# A nanobody at the helical face of profilin

The target was profilin from the plant Noccaea caerulescens, a member of a family of small actin-binding proteins. The site lay across the helices at the two ends of its chain, which offered aromatic and small aliphatic side chains bordered by charged ones.

Target sequence: MSGWDAYVKALTGNGQITGAAIYGQGKPPALWAASSASFIKADEVSALNTGLADSKAFDALSGTGFFINGVKFMKLNSELGHVIRGKQGEQAAVAAFSKKAIIIAVGKASPQEISNPVEKMAADLSAKGF

Starting nanobody (VHH): QVQLQESGGGLVQAGGSLRLSCAASGSISSFGIMGWYRQAPGKQRELVAHSLSNGMTVYADSVKGRFTISRDNAKNTVYLQMNSLKPEDTAVYYCNAVTFLEDPAPRGYWGQGTQVTVSS

In silico complex, binder last:
Amino acid sequence: MSGWDAYVKALTGNGQITGAAIYGQGKPPALWAASSASFIKADEVSALNTGLADSKAFDALSGTGFFINGVKFMKLNSELGHVIRGKQGEQAAVAAFSKKAIIIAVGKASPQEISNPVEKMAADLSAKGF
Amino acid sequence: QVQLQESGGGLVQAGGSLRLSCAASGSISSFGIMGWYRQAPGKQRELVAHSLSNGMTVYADSVKGRFTISRDNAKNTVYLQMNSLKPEDTAVYYCNAVTFLEDPAPRGYWGQGTQVTVSS
Repeated sequence: MSGWDAYVKALTGNGQITGAAIYGQGKPPALWAASSASFIKADEVSALNTGLADSKAFDALSGTGFFINGVKFMKLNSELGHVIRGKQGEQAAVAAFSKKAIIIAVGKASPQEISNPVEKMAADLSAKGF
Repeated sequence: QVQLQESGGGLVQAGGSLRLSCAASGSISSFGIMGWYRQAPGKQRELVAHSLSNGMTVYADSVKGRFTISRDNAKNTVYLQMNSLKPEDTAVYYCNAVTFLEDPAPRGYWGQGTQVTVSS
């Protein structure tokens, strides 16, 4: 195992994050690695990618929510161009941009507890040109 | 190119300790991940620990509390402190490093491995 798989394992290895994926930004976003093949659907990644990149789509997600493998998360404290955070029951979901990637994670913890490692990784990838 | 050289393996009694080192050399000196895997005879290679350049660490459940990974970025070296060793820790331990090249995907490198044998 190497490459992007190692980065996904770094997210899921602490137990709070139960699933994660890293996609290259784009239309459509390109899968680089995921914790499972069923973690997130391609159209759900596209919606998050667009929601992070476009202010109208970002605002619309406050009304529609966003989806990860069919599960609807209510959008919470989020930052256009940087991070979308959401919650569904005891689960939190986070999607964050780096320079070239979108990092997506779900776990049983607060949105901020999931967001911290995801945003830290996004910053690290950006510093490396991704 | 990158070359990884493990050291510090050997024979140790159950309950004992070993410290593995892995130094990276070659034309690339910046790694996003450095870590350790192990492979016992007849088994698949399994993750032992990762250390990311951003300070995040990951451990296999079987080694949590007994093993500690650390890295010295100035020396491009990763360490694995292995305490309270058990016979089931017997394996060849491989250093792993992941780096980014100009290419669009990160690249993984492996060492030749160092034998750890824990006797009862």

All structures and outcomes described here were computed, and none was measured. Residues are numbered sequentially along each chain, without an antibody numbering scheme.

In the starting model, the nanobody's CDR3 loop placed F100 against target W4, Y7, L125, K128 and F130. I33 of CDR1 rested on target A6 and Y7, while CDR2 reached from target Y7 and A10 across to K120, D124 and K128. Each variant was made from, and compared with, the best design so far, called the parent.

## CDR3 and CDR1 beside the target's aromatic residues

A105S added a hydroxyl to a CDR3 alanine that only grazed target W4 and F130. The variant ranked about level with the parent, which was retained. Serine made the same light contacts, so its hydroxyl apparently found nothing useful to do.

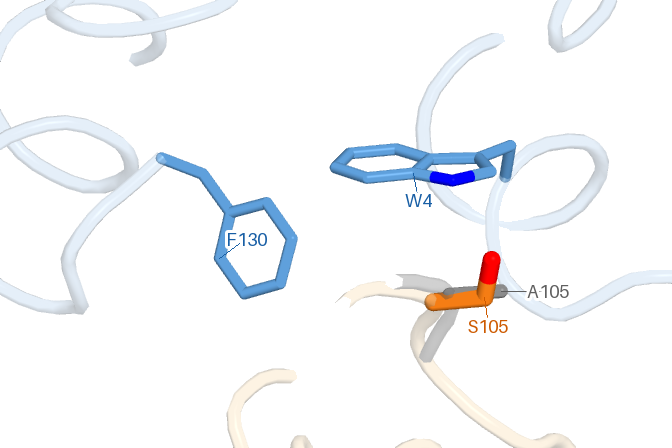
A105S beside target W4 and F130, with the old side chain in gray, the new one in orange and target residues in blue. In every panel, a dashed line is a polar contact in that particular model; the description keeps to bonds found in a majority of the models.

G32R replaced a CDR1 glycine that lay in faint contact with target Y7 and K128. This change was predicted to diminish binding greatly, and the variant could not be placed reliably on the target. A long, positive side chain may have been hard to accommodate near K128, but without a dependable structure that remained a guess.

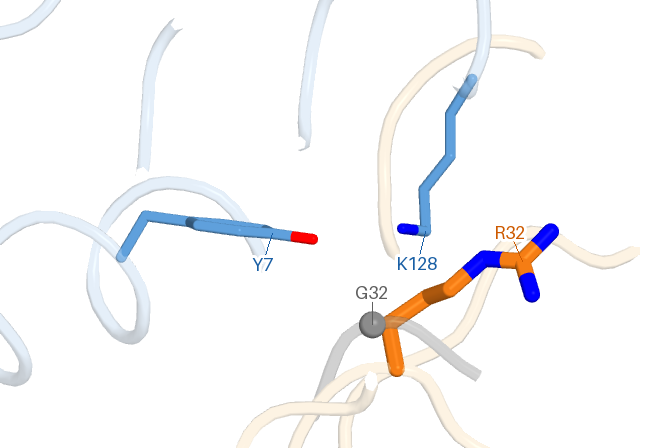
G32R with target Y7 and K128.

G32V put a branched side chain at the same position and came with L101W, at a CDR3 leucine that had no consistent contact with the target. The pair ranked lower than the parent. The binding geometry was again uncertain, and the loss could not be assigned to either change.

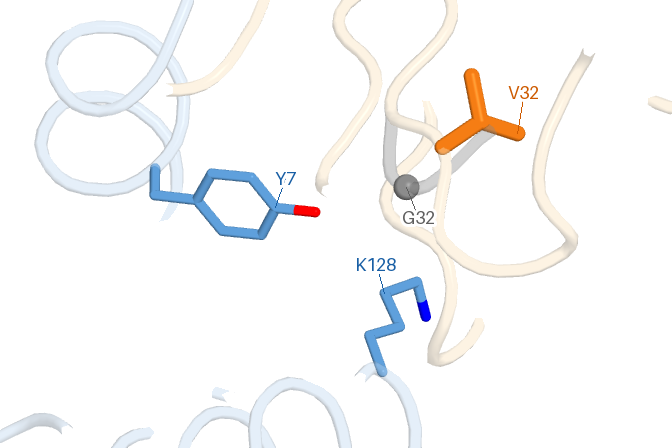
G32V with target Y7 and K128, the variant superposed on the parent's pose.

P104A removed a CDR3 proline that just brushed target F130. It ranked higher and became the parent. Alanine touched F130 just as lightly, and binder F100 lost its contact with target L125, so the contacts did not explain the gain. Proline restricts the backbone, and removing it may have let the loop settle more comfortably.

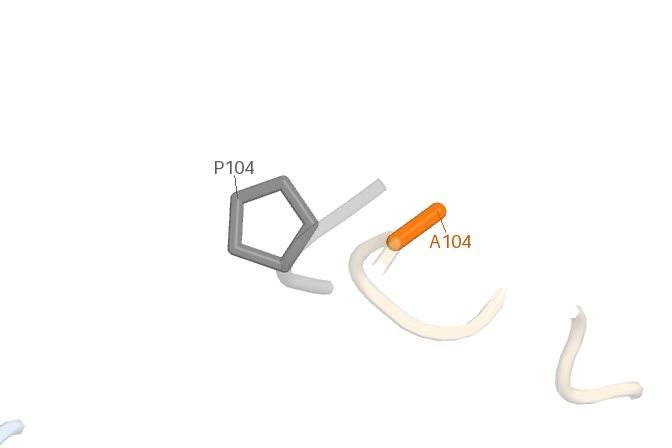
P104A, with the parent superposed on the variant's pose and no target residue near enough to draw.

A105R introduced a long, charged side chain where alanine still skimmed target W4 and F130. The variant was predicted to boost binding and was carried forward. Arginine itself made no lasting contact, but the nanobody shifted. Binder I33 now met target G3, L52 met Y7 and M56 met A10, while binder N54 lost its packing and backbone hydrogen bond with target K120. The benefit was probably indirect, arising from how the loops sat on the N-terminal helix.

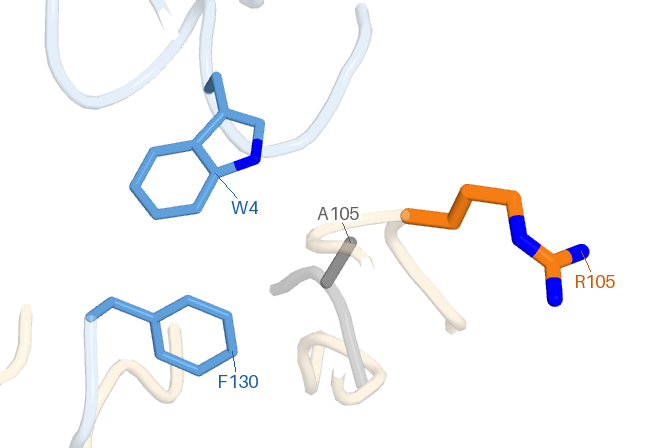
A105R with target W4 and F130.

## CDR2 and CDR1 across the two helices

N54P and M56L were made together in CDR2, where N54 lay against target D124 and M56 against target A10 and L11. This variant ranked lower, and the parent stayed. Proline held no stable contact, and leucine faced target P117, K120 and M121 instead of the N-terminal helix. Either a constrained backbone or the loss of methionine's flexible reach could have been responsible.

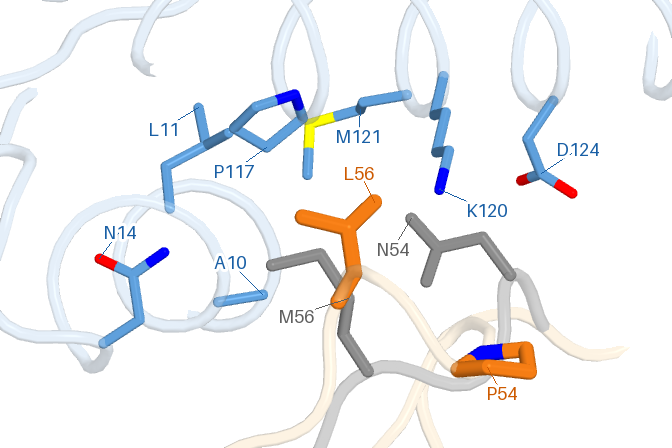
N54P and M56L among target A10, L11, P117, K120, M121 and D124.

F31Y in CDR1 was paired with S53K in CDR2. Both original residues were in slight contact with target K128, and S53 also with target Y7. Predicted binding was greatly diminished, and no trustworthy pose emerged. Lysine might have crowded the site or been repelled by K128, although its effect could not be separated from that of the tyrosine.

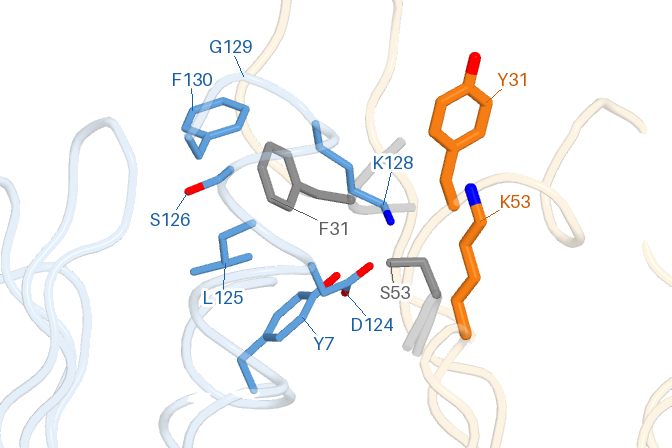
F31Y and S53K near target Y7, D124, K128 and F130.

F31I, made alone, exchanged the aromatic ring at the edge of target K128 for a branched aliphatic group. It ranked below the parent. Isoleucine kept the same marginal contact, leaving no clear explanation at the interface. The phenylalanine may have helped to shape CDR1.

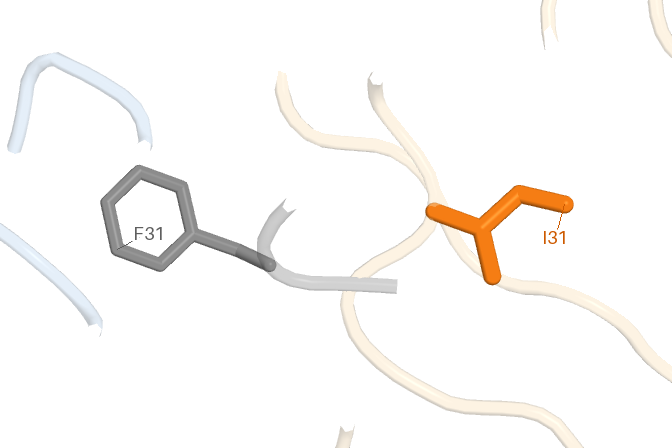
F31I, with the parent superposed on the variant's pose and no target residue within drawing range.

N54Y placed a large ring where asparagine met target D124. The variant ranked far lower. Tyrosine reached target K120, M121 and D124, but the nanobody moved, separating binder I33 from target G3 and binder M56 from target L11, even as other contacts formed. The ring seemed to gain its local packing at the expense of the fit on the other helix.

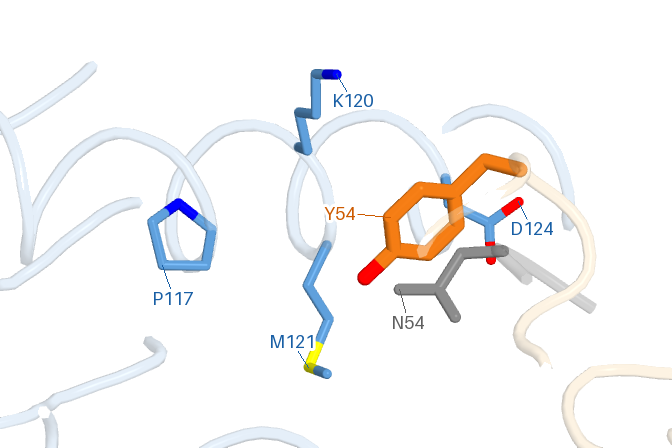
N54Y with target P117, K120, M121 and D124.

N54H offered target D124 a smaller, more polar ring in place of the same asparagine. It too was predicted to diminish binding sharply. Histidine lay against target K120 and D124, and the pose moved again. Binder I33, L52 and M56 lost target G3, Y7 and L11, respectively. Together, the tyrosine and histidine variants suggested that a ring here disturbed the nanobody's seating.

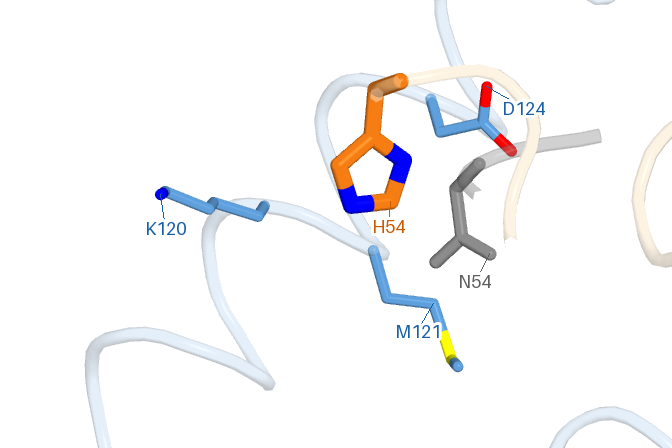
N54H with target K120, M121 and D124.

S30R changed a CDR1 serine with no regular target contact, while L52F enlarged the leucine resting on target Y7 and A10. The combination ranked well below the parent. Arginine found no steady partner, and phenylalanine kept leucine's partners. However, the nanobody shifted, and binder M56 lost target L11 while binder A104 lost target W4. Extra bulk at 52 was a plausible cause, though it was not tested alone.

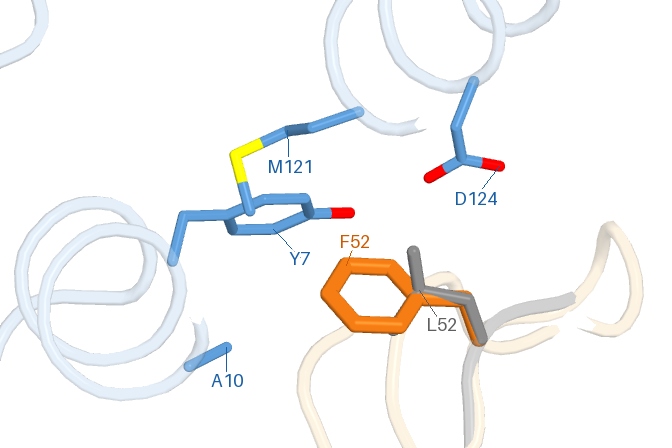
L52F with target Y7, A10, M121 and D124, the parent superposed on the variant's pose.

L52M and N54G altered the leucine on target Y7 and A10 together with the asparagine on target D124. A large drop in binding was predicted. Methionine turned to target M121, and glycine scarcely reached D124. In the shifted pose, binder M56 left target A10 and L11 for P117. CDR2 appeared to have lost its hold on the N-terminal helix, through either change or both.

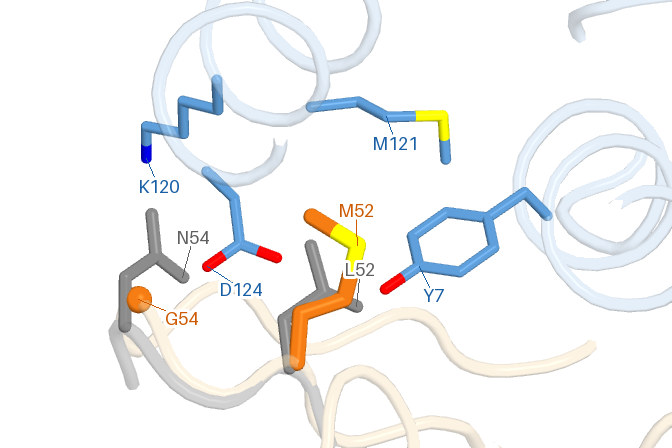
L52M and N54G with target Y7, K120, M121 and D124, the parent superposed on the variant's pose.

## The aromatic patch and its polar border

F100D and L101V changed neighbouring CDR3 residues. Binder F100 nestled among target G3, W4, Y7 and F130, whereas L101 only grazed F130. The variant ranked much lower. Aspartate formed a salt bridge with target K128, and valine moved against target W4, Y7, K128 and F130. The whole nanobody shifted, with binder I33, L52 and M56 each losing a contact on the N-terminal helix. An ion pair and a small hydrophobic group were apparently poor substitutes for a ring among aromatic neighbours.

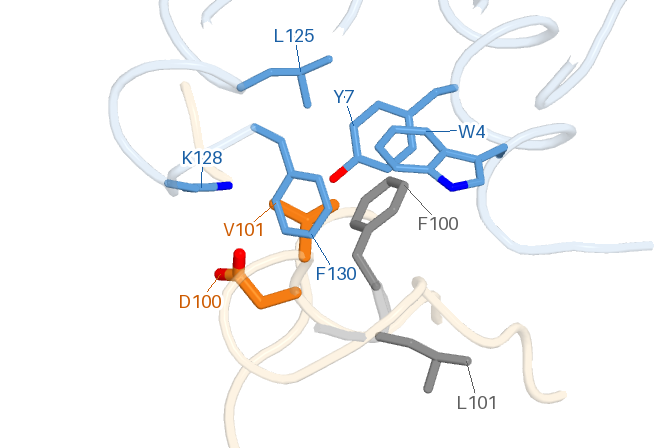
F100D and L101V with target W4, Y7, L125, K128 and F130, the parent superposed on the variant's pose.

G32N and N54V were combined, replacing the glycine that lightly touched target Y7 and the asparagine against target D124. This pair ranked higher and became the new parent. N32 brushed target Y7 and K128, V54 lay against target K120 and D124, and binder M56 gained target M121. Compact valine may have fitted against the aliphatic part of K120 without the displacement seen with the rings. Neither change was tested alone, so the credit belonged to the pair.

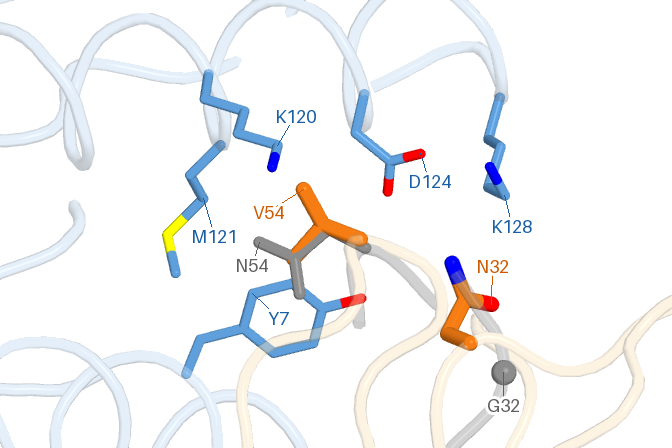
G32N and N54V with target Y7, K120, M121, D124 and K128.

F100Q and A104T both made CDR3 more polar. In this parent, binder F100 contacted target G3, W4, Y7 and F130. Binder A104 sat against target W4, W32 and F130 and made a backbone hydrogen bond to W4. The changes were predicted to diminish binding severely and were not kept. Glutamine contacted only target K128, and threonine merely skimmed F130. The pose shifted, and binder E102 lost its backbone hydrogen bond to target K100. Losing the ring probably mattered, as in the aspartate variant, but the larger threonine may also have fitted poorly.

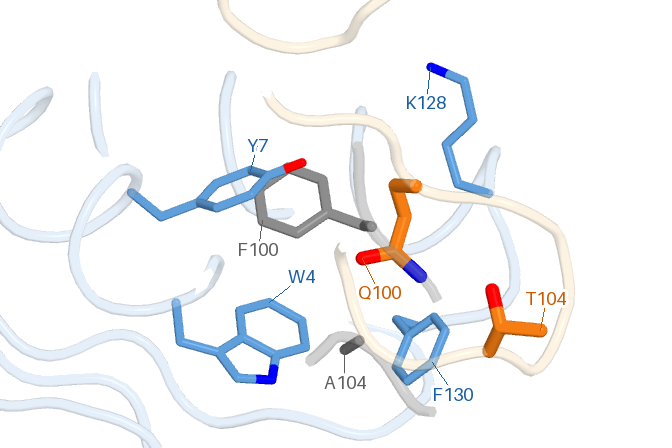
F100Q and A104T with target W4, Y7, K128 and F130, the parent superposed on the variant's pose.

## What this profilin wants from a binder

The best design carried G32N, N54V, P104A and A105R. It ranked far higher than the starting nanobody, and its interface was predicted with confidence.

Final sequence: QVQLQESGGGLVQAGGSLRLSCAASGSISSFNIMGWYRQAPGKQRELVAHSLSVGMTVYADSVKGRFTISRDNAKNTVYLQMNSLKPEDTAVYYCNAVTFLEDARPRGYWGQGTQVTVSS

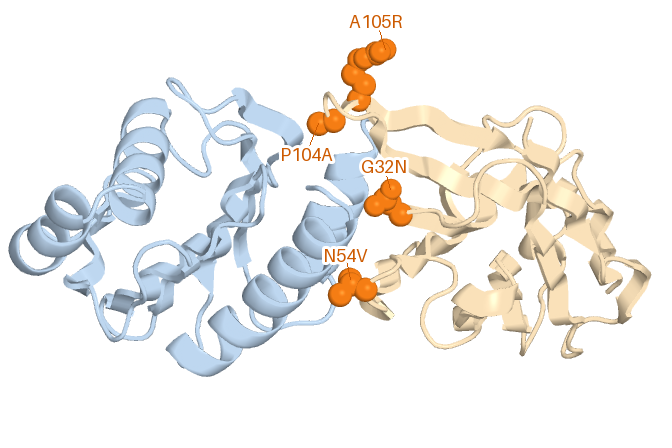
The final complex, with the target in pale blue, the binder in pale orange and side chains that differ from the start as orange spheres.

The predictions favored covering the target's aromatic patch with nonpolar CDR3 residues. Phenylalanine at binder position 100 lay on target G3, W4, Y7 and F130, and a small alanine at 104 fitted against target W4, W32 and F130. Arginine was preferred at 105, probably for an indirect effect on the pose.

Along the N-terminal helix, the favored design used aliphatic side chains: binder I33 on target G3 and Y7, L52 on Y7 and A10, and V58 on K9 and A10. Binder M56 spanned both helices, touching target A10, L11 and M121. At the charged border, the predictions favored compact residues, with binder S53 hydrogen-bonded to target D124 and V54, introduced together with N32, against target K120 and D124.

The single changes argued against arginine at binder position 32, isoleucine at 31, and tyrosine or histidine at 54. Less directly, the paired changes argued against polar replacements for binder F100 and against altering L52 or M56. Overall, the predictions favored keeping the nanobody seated on the N-terminal helix, since new contacts elsewhere often failed to make up for a displacement there.